Nanobody recognition of a PIN family toxin

The target is a putative toxin-antitoxin system toxin component of the PIN family, from Betaproteobacteria.

Target sequence: MRLVTDTNVVVSGLLWLGNPGRLLEAAALGQVTLYTSPALVAELSATLSTPKLSRPIVRSGLSLGDLLERYLDVAIVVQPVAVPRVVPGDADDDEVLACALAANADLIVSGDKHLLNLGAEHQGVRIVTPSEAVRLIDK

Starting nanobody sequence: QVQLQESGGGLVQAGGSLRLSCAASGSLTAGSVWGWYRQAPGKQREFVAISIADFTRVAGSVKGRFTISRDNAKNTVYLQMNSLEPEDTAVYYCNVTQGRNDYWGQGTQVTVSA

Structure prediction before any mutation:
């Protein structure tokens, strides 16, 4: 099963575990294949650098580089050919869609209502929440 | 507008080394992601290396043999390729991703003879 996640799911999985953490663990165990792109790596790096996350990151005992390394240990980098303009008002969600299309992903995992409002399926890619994704993996 | 120019490709015997360079013309932001990709005949283009800020990563197939580095003052990224093998034969492309913009070089041929 081939997945792409939005950046907030990755941050949650790296710092707080829960269902997002279960997804990263599933990728590490080879139960799913997780994909990313240069644009999503850039977004993750920028997000982890915000002051909002500084205290959780200090509490974790990991550097920004350590967190990026953990993500890229379990994610395969692909490069989209084109970025569709599908999600109104959210260019970052368009990058998630572009990555999913480039990877021929089965699922996009997001809690973002802009992505979820595209419907349960978009161009052959199913859009689900982290809890739905964990249920699909555990079947 | 960014334009990329690769150099350093060529013919080399197995076990040899090459260093690829990619120079950017134009302005890059601090969040730019530099990458190297390669495409062998009849195959899909595949990831080789990535550099963002102080973080670097190479593909598992080239780990320990290839190293990516960057000189921000020269707006240039490098790919040091050691212990080259015939399966490394490909056109190597430089890429810069900057926000939603995606810039590619024209590619440089690397040929590794047995």
């Amino acid at each position: 099963m081939r997945l792409v996640t939005d950046t907030n799911v990755v941050v949650s999985g790296l710092l707080w575990l829960g269902n997002p953490g279960r997804l990263l663990e599933a990728a590490a165990l080879g139960q799913v294949t997780l994909y990313t792109s240069p644009a999503l790596v850039a977004e993750l790096s920028a997000t982890l650098s915000t002051p909002k996350l500084s205290r959780p990151i200090v509490r974790s005992g990991l550097s920004l580089g350590d967190l990026l390394e953990r993500y890229l240990d379990v994610a395969i980098v692909v490069q989209p050919v084109a970025v569709p303009r599908v999600v109104p008002g959210d260019a970052d969600d368009d990058e998630v869609l572009a990555c999913a299309l480039a990877a021929n992903a089965d699922l996009i995992v997001s809690g973002d209502k802009h992505l979820l409002n595209l419907g349960a399926e978009h161009q052959g890619v199913r859009i689900v929440t982290p809890s739905e994704a964990v249920r699909l993996i555990d079947k | 507008q960014v334009q990329l120019q690769e150099s350093g490709g060529g013919l080399v015997q197995a076990g040899g080394s090459l260093r690829l360079s990619c120079a950017a013309s134009g302005s890059l932001t601090a969040g730019s992601v530099w990458g190297w990709y390669r495409q062998a005949p009849g195959k899909q283009r595949e990831f080789v290396a990535i550099s963002i800020a102080d973080f670097t990563r190479v593909a598992g197939s080239v780990k320990g043999r290839f190293t990516i580095s960057r000189d921000n003052a020269k707006n240039t990224v490098y790919l040091q390729m050691n212990s080259l093998e015939p399966e490394d034969t490909a056109v190597y492309y430089c890429n810069v991703t900057q926000g939603r913009n995606d810039y590619w070089g024209q590619g440089t041929q690397v040929t590794v003879s047995a």

Every structure and binding outcome described here is computed rather than measured.

1. The binder's CDR3 receives R100→H. The arginine rests against target A91, close to the like charge of R85. With histidine in place, predicted binding stays about level, and the starting design remains the reference. H100 keeps the A91 contact and hydrogen-bonds to target D92, but neither this bond nor removal of the repulsion brings a clear gain.

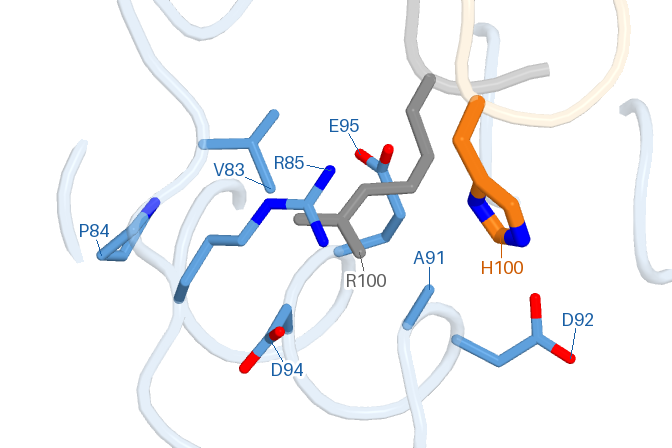
R100→H near target R85, A91 and D92, with the old side chain gray, the new one orange and target residues blue. The close-ups each come from a single predicted structure, whose polar contacts are dashed; the text goes by what most predictions agree on, which may be fewer bonds.

2. This trial combines I52→L, F55→Y and N95→R. In CDR2, I52 meets target V41, A42 and S45, and F55 meets target L68, E69 and L72; N95 in CDR3 grazes target Q79. Versus the reference, the variant is predicted to be a far weaker binder. It cannot be placed reliably on the target, so no contacts explain the loss.

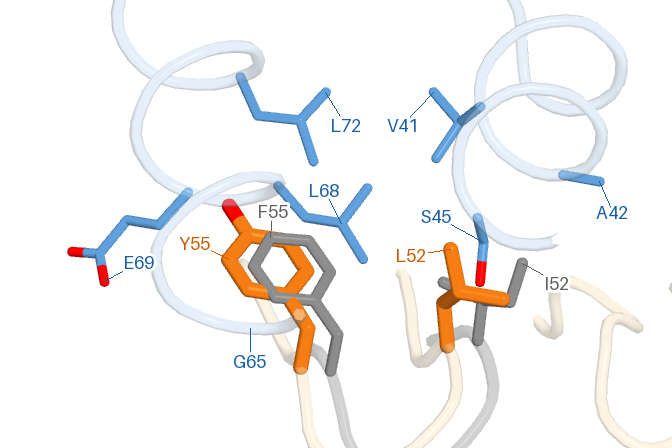
F55→Y and I52→L near target V41, A42, L68 and L72.

3. R57→Y replaces a CDR2 arginine that forms salt bridges with target E69 and D73 and hydrogen-bonds to the L72 backbone. There is reason to expect stronger binding, and the variant becomes the reference. Y57 lies against all three residues, keeps the backbone bond and hydrogen-bonds to D73. A ring with a polar tip apparently suits this helix better than a flexible, charged chain.

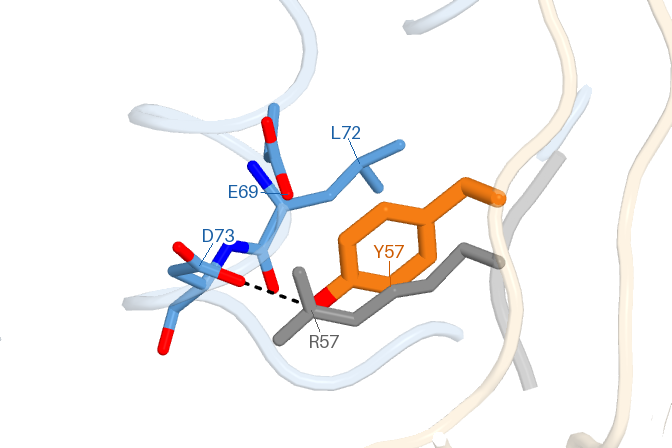
R57→Y beside target E69, L72 and D73.

4. A53→G, G99→N and R100→Y come together. A53 has no lasting contact, and G99 brushes target E95. R100 now touches target R85 and A91 and pairs with D94. The binder's modelled hold is essentially unchanged, so the reference stands. Y100 trades the salt bridge for contact with target A91, D92 and E95 and a hydrogen bond to D92, perhaps an even exchange.

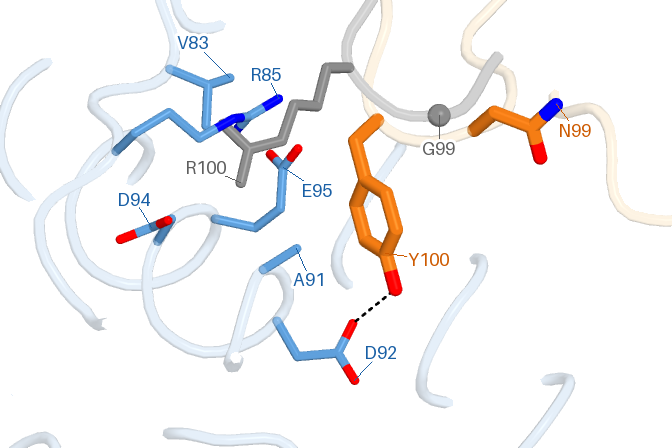
R100→Y and G99→N near target A91, D92, D94 and E95.

5. F55→W enlarges a ring that sits against target G65, L68, E69 and L72. Its predicted effect is to weaken binding greatly. W55 hydrogen-bonds to the G65 backbone but leaves E69, and binder Y57 loses its packing against target D73. The indole may be too bulky to fit without disturbing its neighbour.

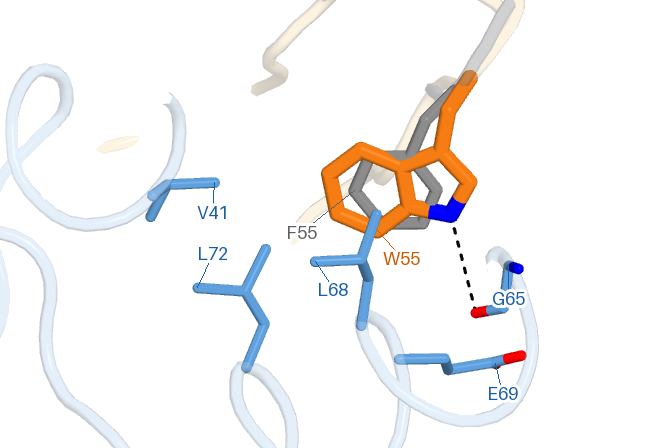
F55→W beside target G65, L68, E69 and L72.

6. The mutations are V33→I, F55→I and Y57→H. V33 in CDR1 touches target P38 and A42, while the two rings cover the target helix from G65 to D73. With these in place, predicted binding falls sharply. Of their target partners, I33 keeps only A42, I55 only G65 and L68, and H57 only L72. Thinner coverage is a likely cause, though no mutation can be singled out.

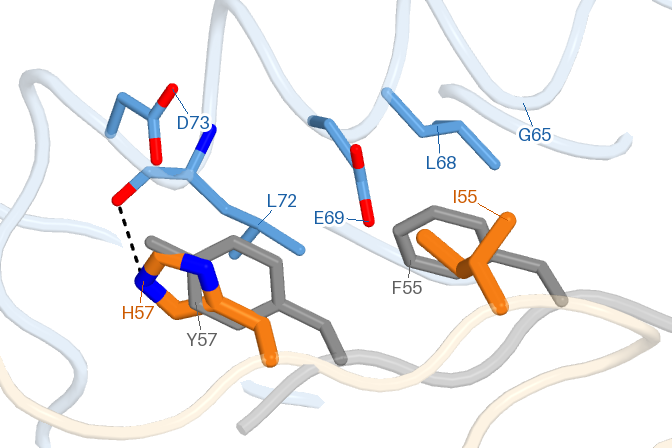
F55→I and Y57→H along target G65, L68, E69, L72 and D73.

7. This trial makes Y57→F, T97→R and G99→M. Y57 hydrogen-bonds to target L72 and D73, T97 touches target P38 and A39 and bonds to Q79, and G99 skims target E95. Against the reference, the variant is expected to bind much more weakly. R97 gains a salt bridge to E95, but the hydrogen bonds from binder positions 57 and 97 vanish, which may outweigh it.

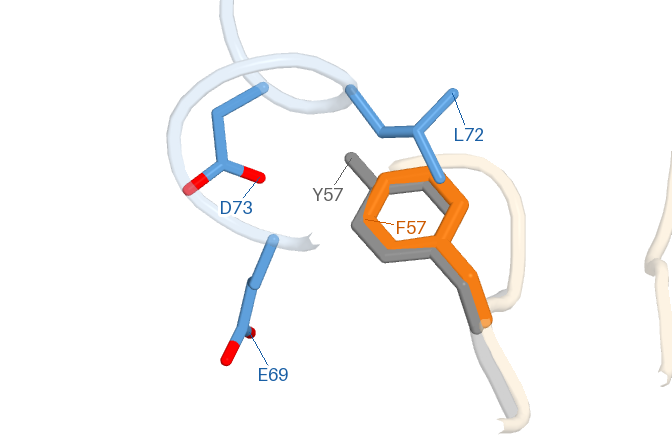
Y57→F beside target E69, L72 and D73.

8. R100→H returns, now alongside binder Y57, replacing an arginine that contacts target R85, A91 and D94. There is reason to expect binding that is neither stronger nor weaker, and the reference is kept. H100 meets target A91 and D92 and hydrogen-bonds to E95, while binder V33 slips off target P38. Gains and losses seem to cancel.

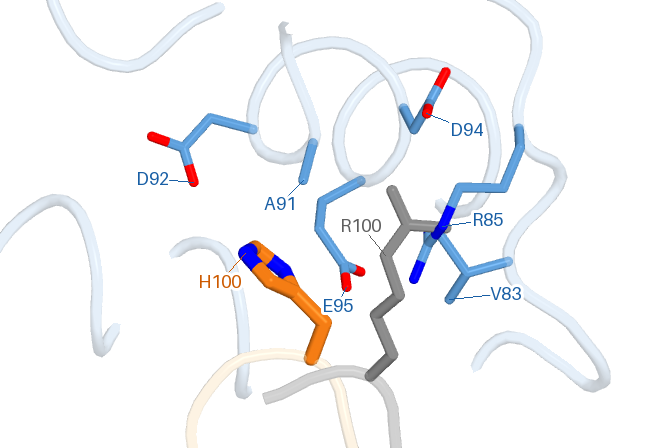
R100→H near target R85, A91, D92, D94 and E95.

9. T97→Y replaces the small residue that touches target P38 and A39 and bonds to Q79. The binder's predicted hold loosens. Y97 reaches target A42 and bonds to E95 instead of Q79, and binder R100 moves its salt bridge from target D94 to D92. The lost Q79 bond or a displaced CDR3 may cost more than the added contact returns.

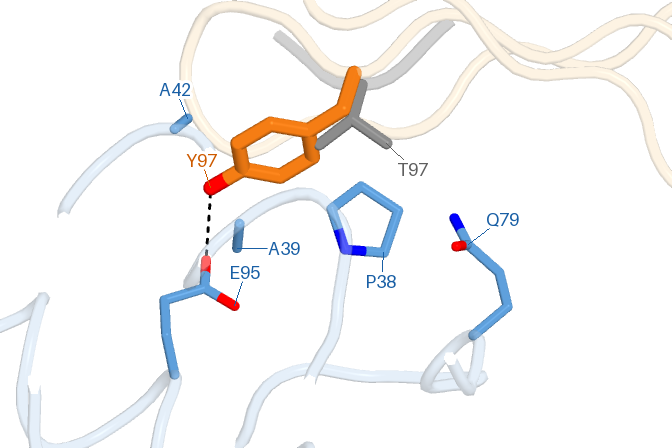
T97→Y among target P38, A39, A42, Q79 and E95.

10. I50→F, F55→Y and N95→Q are combined. I50 touches target V41, F55 spans target G65 to L72, and N95 grazes target Q79. Their computed effect is to weaken binding severely. F50 adds contacts with target P38, L72 and V77, but Y55 leaves target E69 and L72 for L64, and binder V33 loses P38. The extra bulk may push established contacts aside.

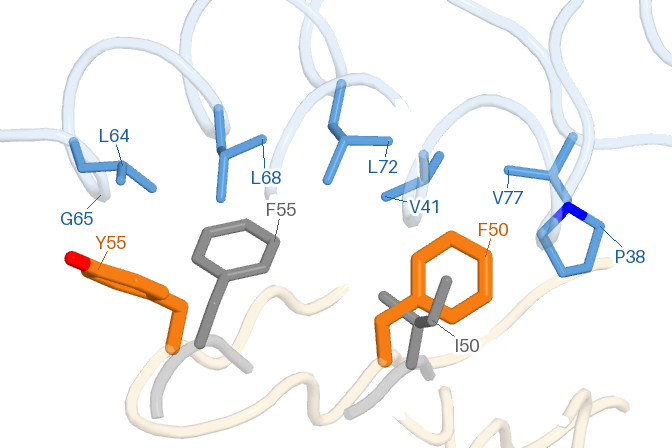
F55→Y and I50→F near target P38, V41, L64, L68, L72 and V77.

11. Y57→S, N95→P and G99→D alter the tyrosine lying on target E69, L72 and D73, and two residues in faint contact with target Q79 and E95. With them in place, predicted binding drops steeply. S57 offers just a hydrogen bond to E69, and neither P95 nor D99 makes steady contact. Losing the ring plausibly matters, and proline may also distort the base of CDR3.

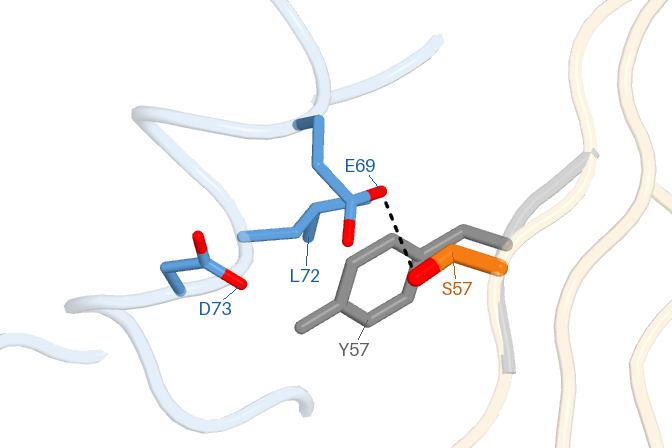
Y57→S beside target E69, L72 and D73.

12. I52→R puts a charge where isoleucine rests on target V41. Versus the reference, this variant is predicted to be by far the weaker binder. No dependable bound arrangement emerges, so the reason is uncertain, but a long, charged side chain probably fits poorly against this nonpolar spot.

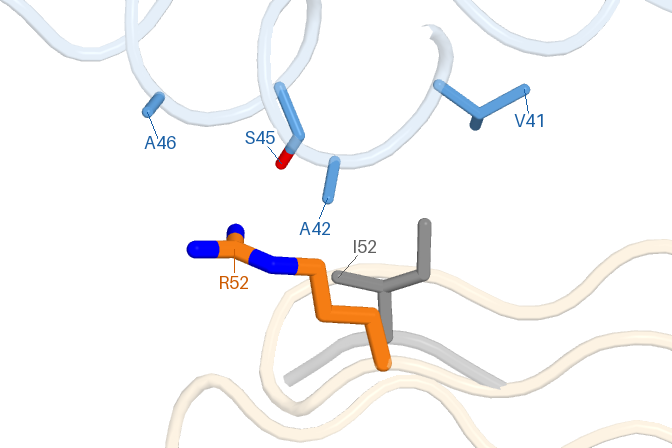
I52→R, laid onto the reference's pose, near target V41, A42, S45 and A46.

13. This trial joins W34→M, I52→L and R100→H. W34 has no lasting contact, I52 touches target V41, and R100 meets target R85, A91 and D94. There is reason to expect stronger binding, and all three mutations enter the reference. L52 covers target V41 and A42, H100 hydrogen-bonds to target E95, and M34 makes no steady contact. Since histidine alone changes little, the gain may come from L52, an indirect effect of M34, or the combination.

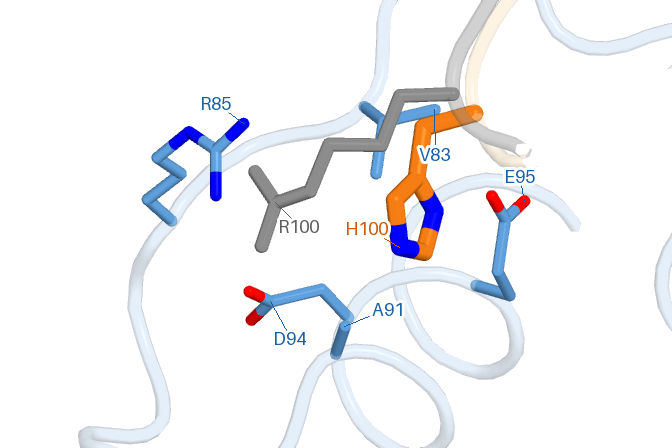
R100→H near target R85, A91, D94 and E95.

14. The mutations are Y57→H, V58→A and H100→Y. Y57 bonds to target L72 and D73, H100 bonds to target E95, and V58 has no regular partner. The modelled hold on the target loosens. H57 bonds to target E69 but gives up D73, and Y100 rests on target V83 and A91 without the E95 bond. A new salt bridge from binder K63 to D73 apparently fails to compensate.

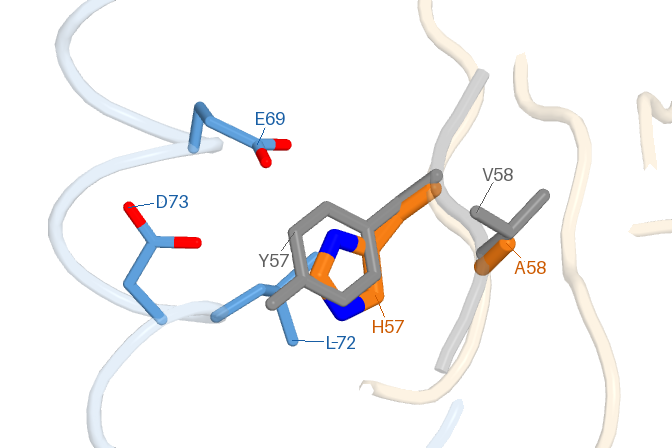
Y57→H and V58→A near target E69, L72 and D73.

15. V33→W, Y57→K and H100→W span all three CDRs. V33 touches target P38, Y57 lies on target E69, L72 and D73, and H100 meets target A91 and E95. The predicted effect is to weaken binding greatly. The variant has no well-defined placement, leaving crowding by the tryptophans and loss of the tyrosine as possible causes only.

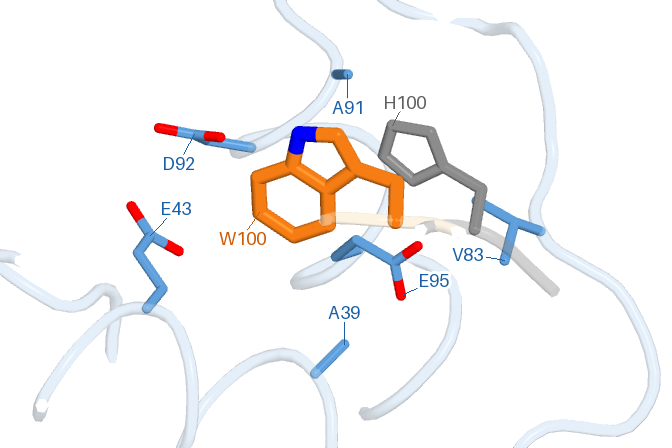
H100→W near target V83, A91, D92 and E95.

16. T29→S, G99→D and D102→S come together. T29 has no steady contact, G99 brushes target E95, and D102 grazes target Q79 and P80. With these in place, predicted binding rises, and the variant becomes the reference. Of the new residues only S102 engages the target, hydrogen-bonding to Q79. A small neutral hydroxyl may suit this loop better than a carboxylate, although its contribution is not isolated.

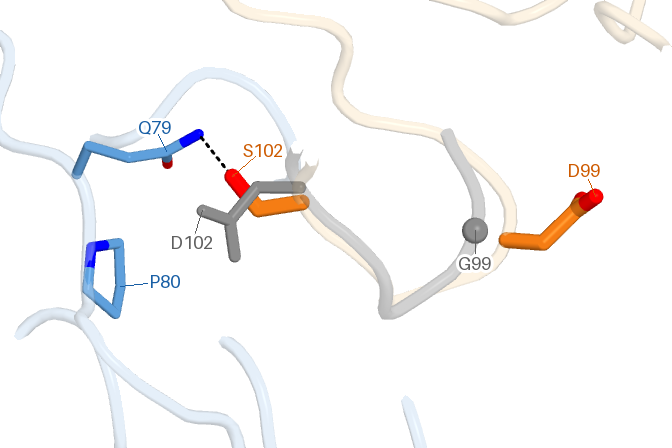
D102→S and G99→D, with target Q79 and P80.

The best design carries T29→S, W34→M, I52→L, R57→Y, G99→D, R100→H and D102→S. Its interface is confidently modelled, and it is predicted to bind far better than the starting nanobody.

Final sequence: QVQLQESGGGLVQAGGSLRLSCAASGSLSAGSVMGWYRQAPGKQREFVAISLADFTYVAGSVKGRFTISRDNAKNTVYLQMNSLEPEDTAVYYCNVTQDHNSYWGQGTQVTVSA

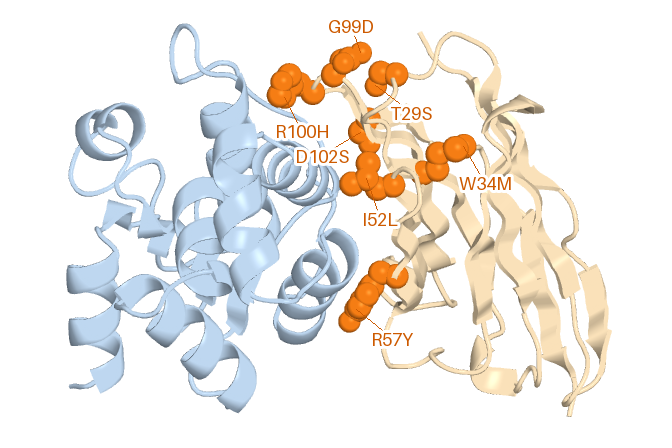
The final complex, with the target pale blue, the binder pale orange and the mutated side chains as orange spheres.

The predictions favor a binder that lays two aromatic rings along the target helix from G65 to D73. Phenylalanine suits binder position 55, and tyrosine suits position 57, where it combines packing with hydrogen bonds and is the only mutation shown to help by itself. Medium-sized aliphatic residues, binder V33 and L52, cover target P38, V41 and A42, while framework F47 meets target V77. Target Q79 takes hydrogen bonds from the binder's small polar N95, T97 and S102, with W104 resting against it. Binder position 100 is more tolerant, and histidine there can bond to target E95.

The predictions disfavor tryptophan at binder position 55, arginine at 52 and tyrosine at 97, each tested alone. Every combination that replaces F55 or Y57 also lowers predicted binding. Added bulk or a new salt bridge does not appear to repay the loss of these closely fitted contacts.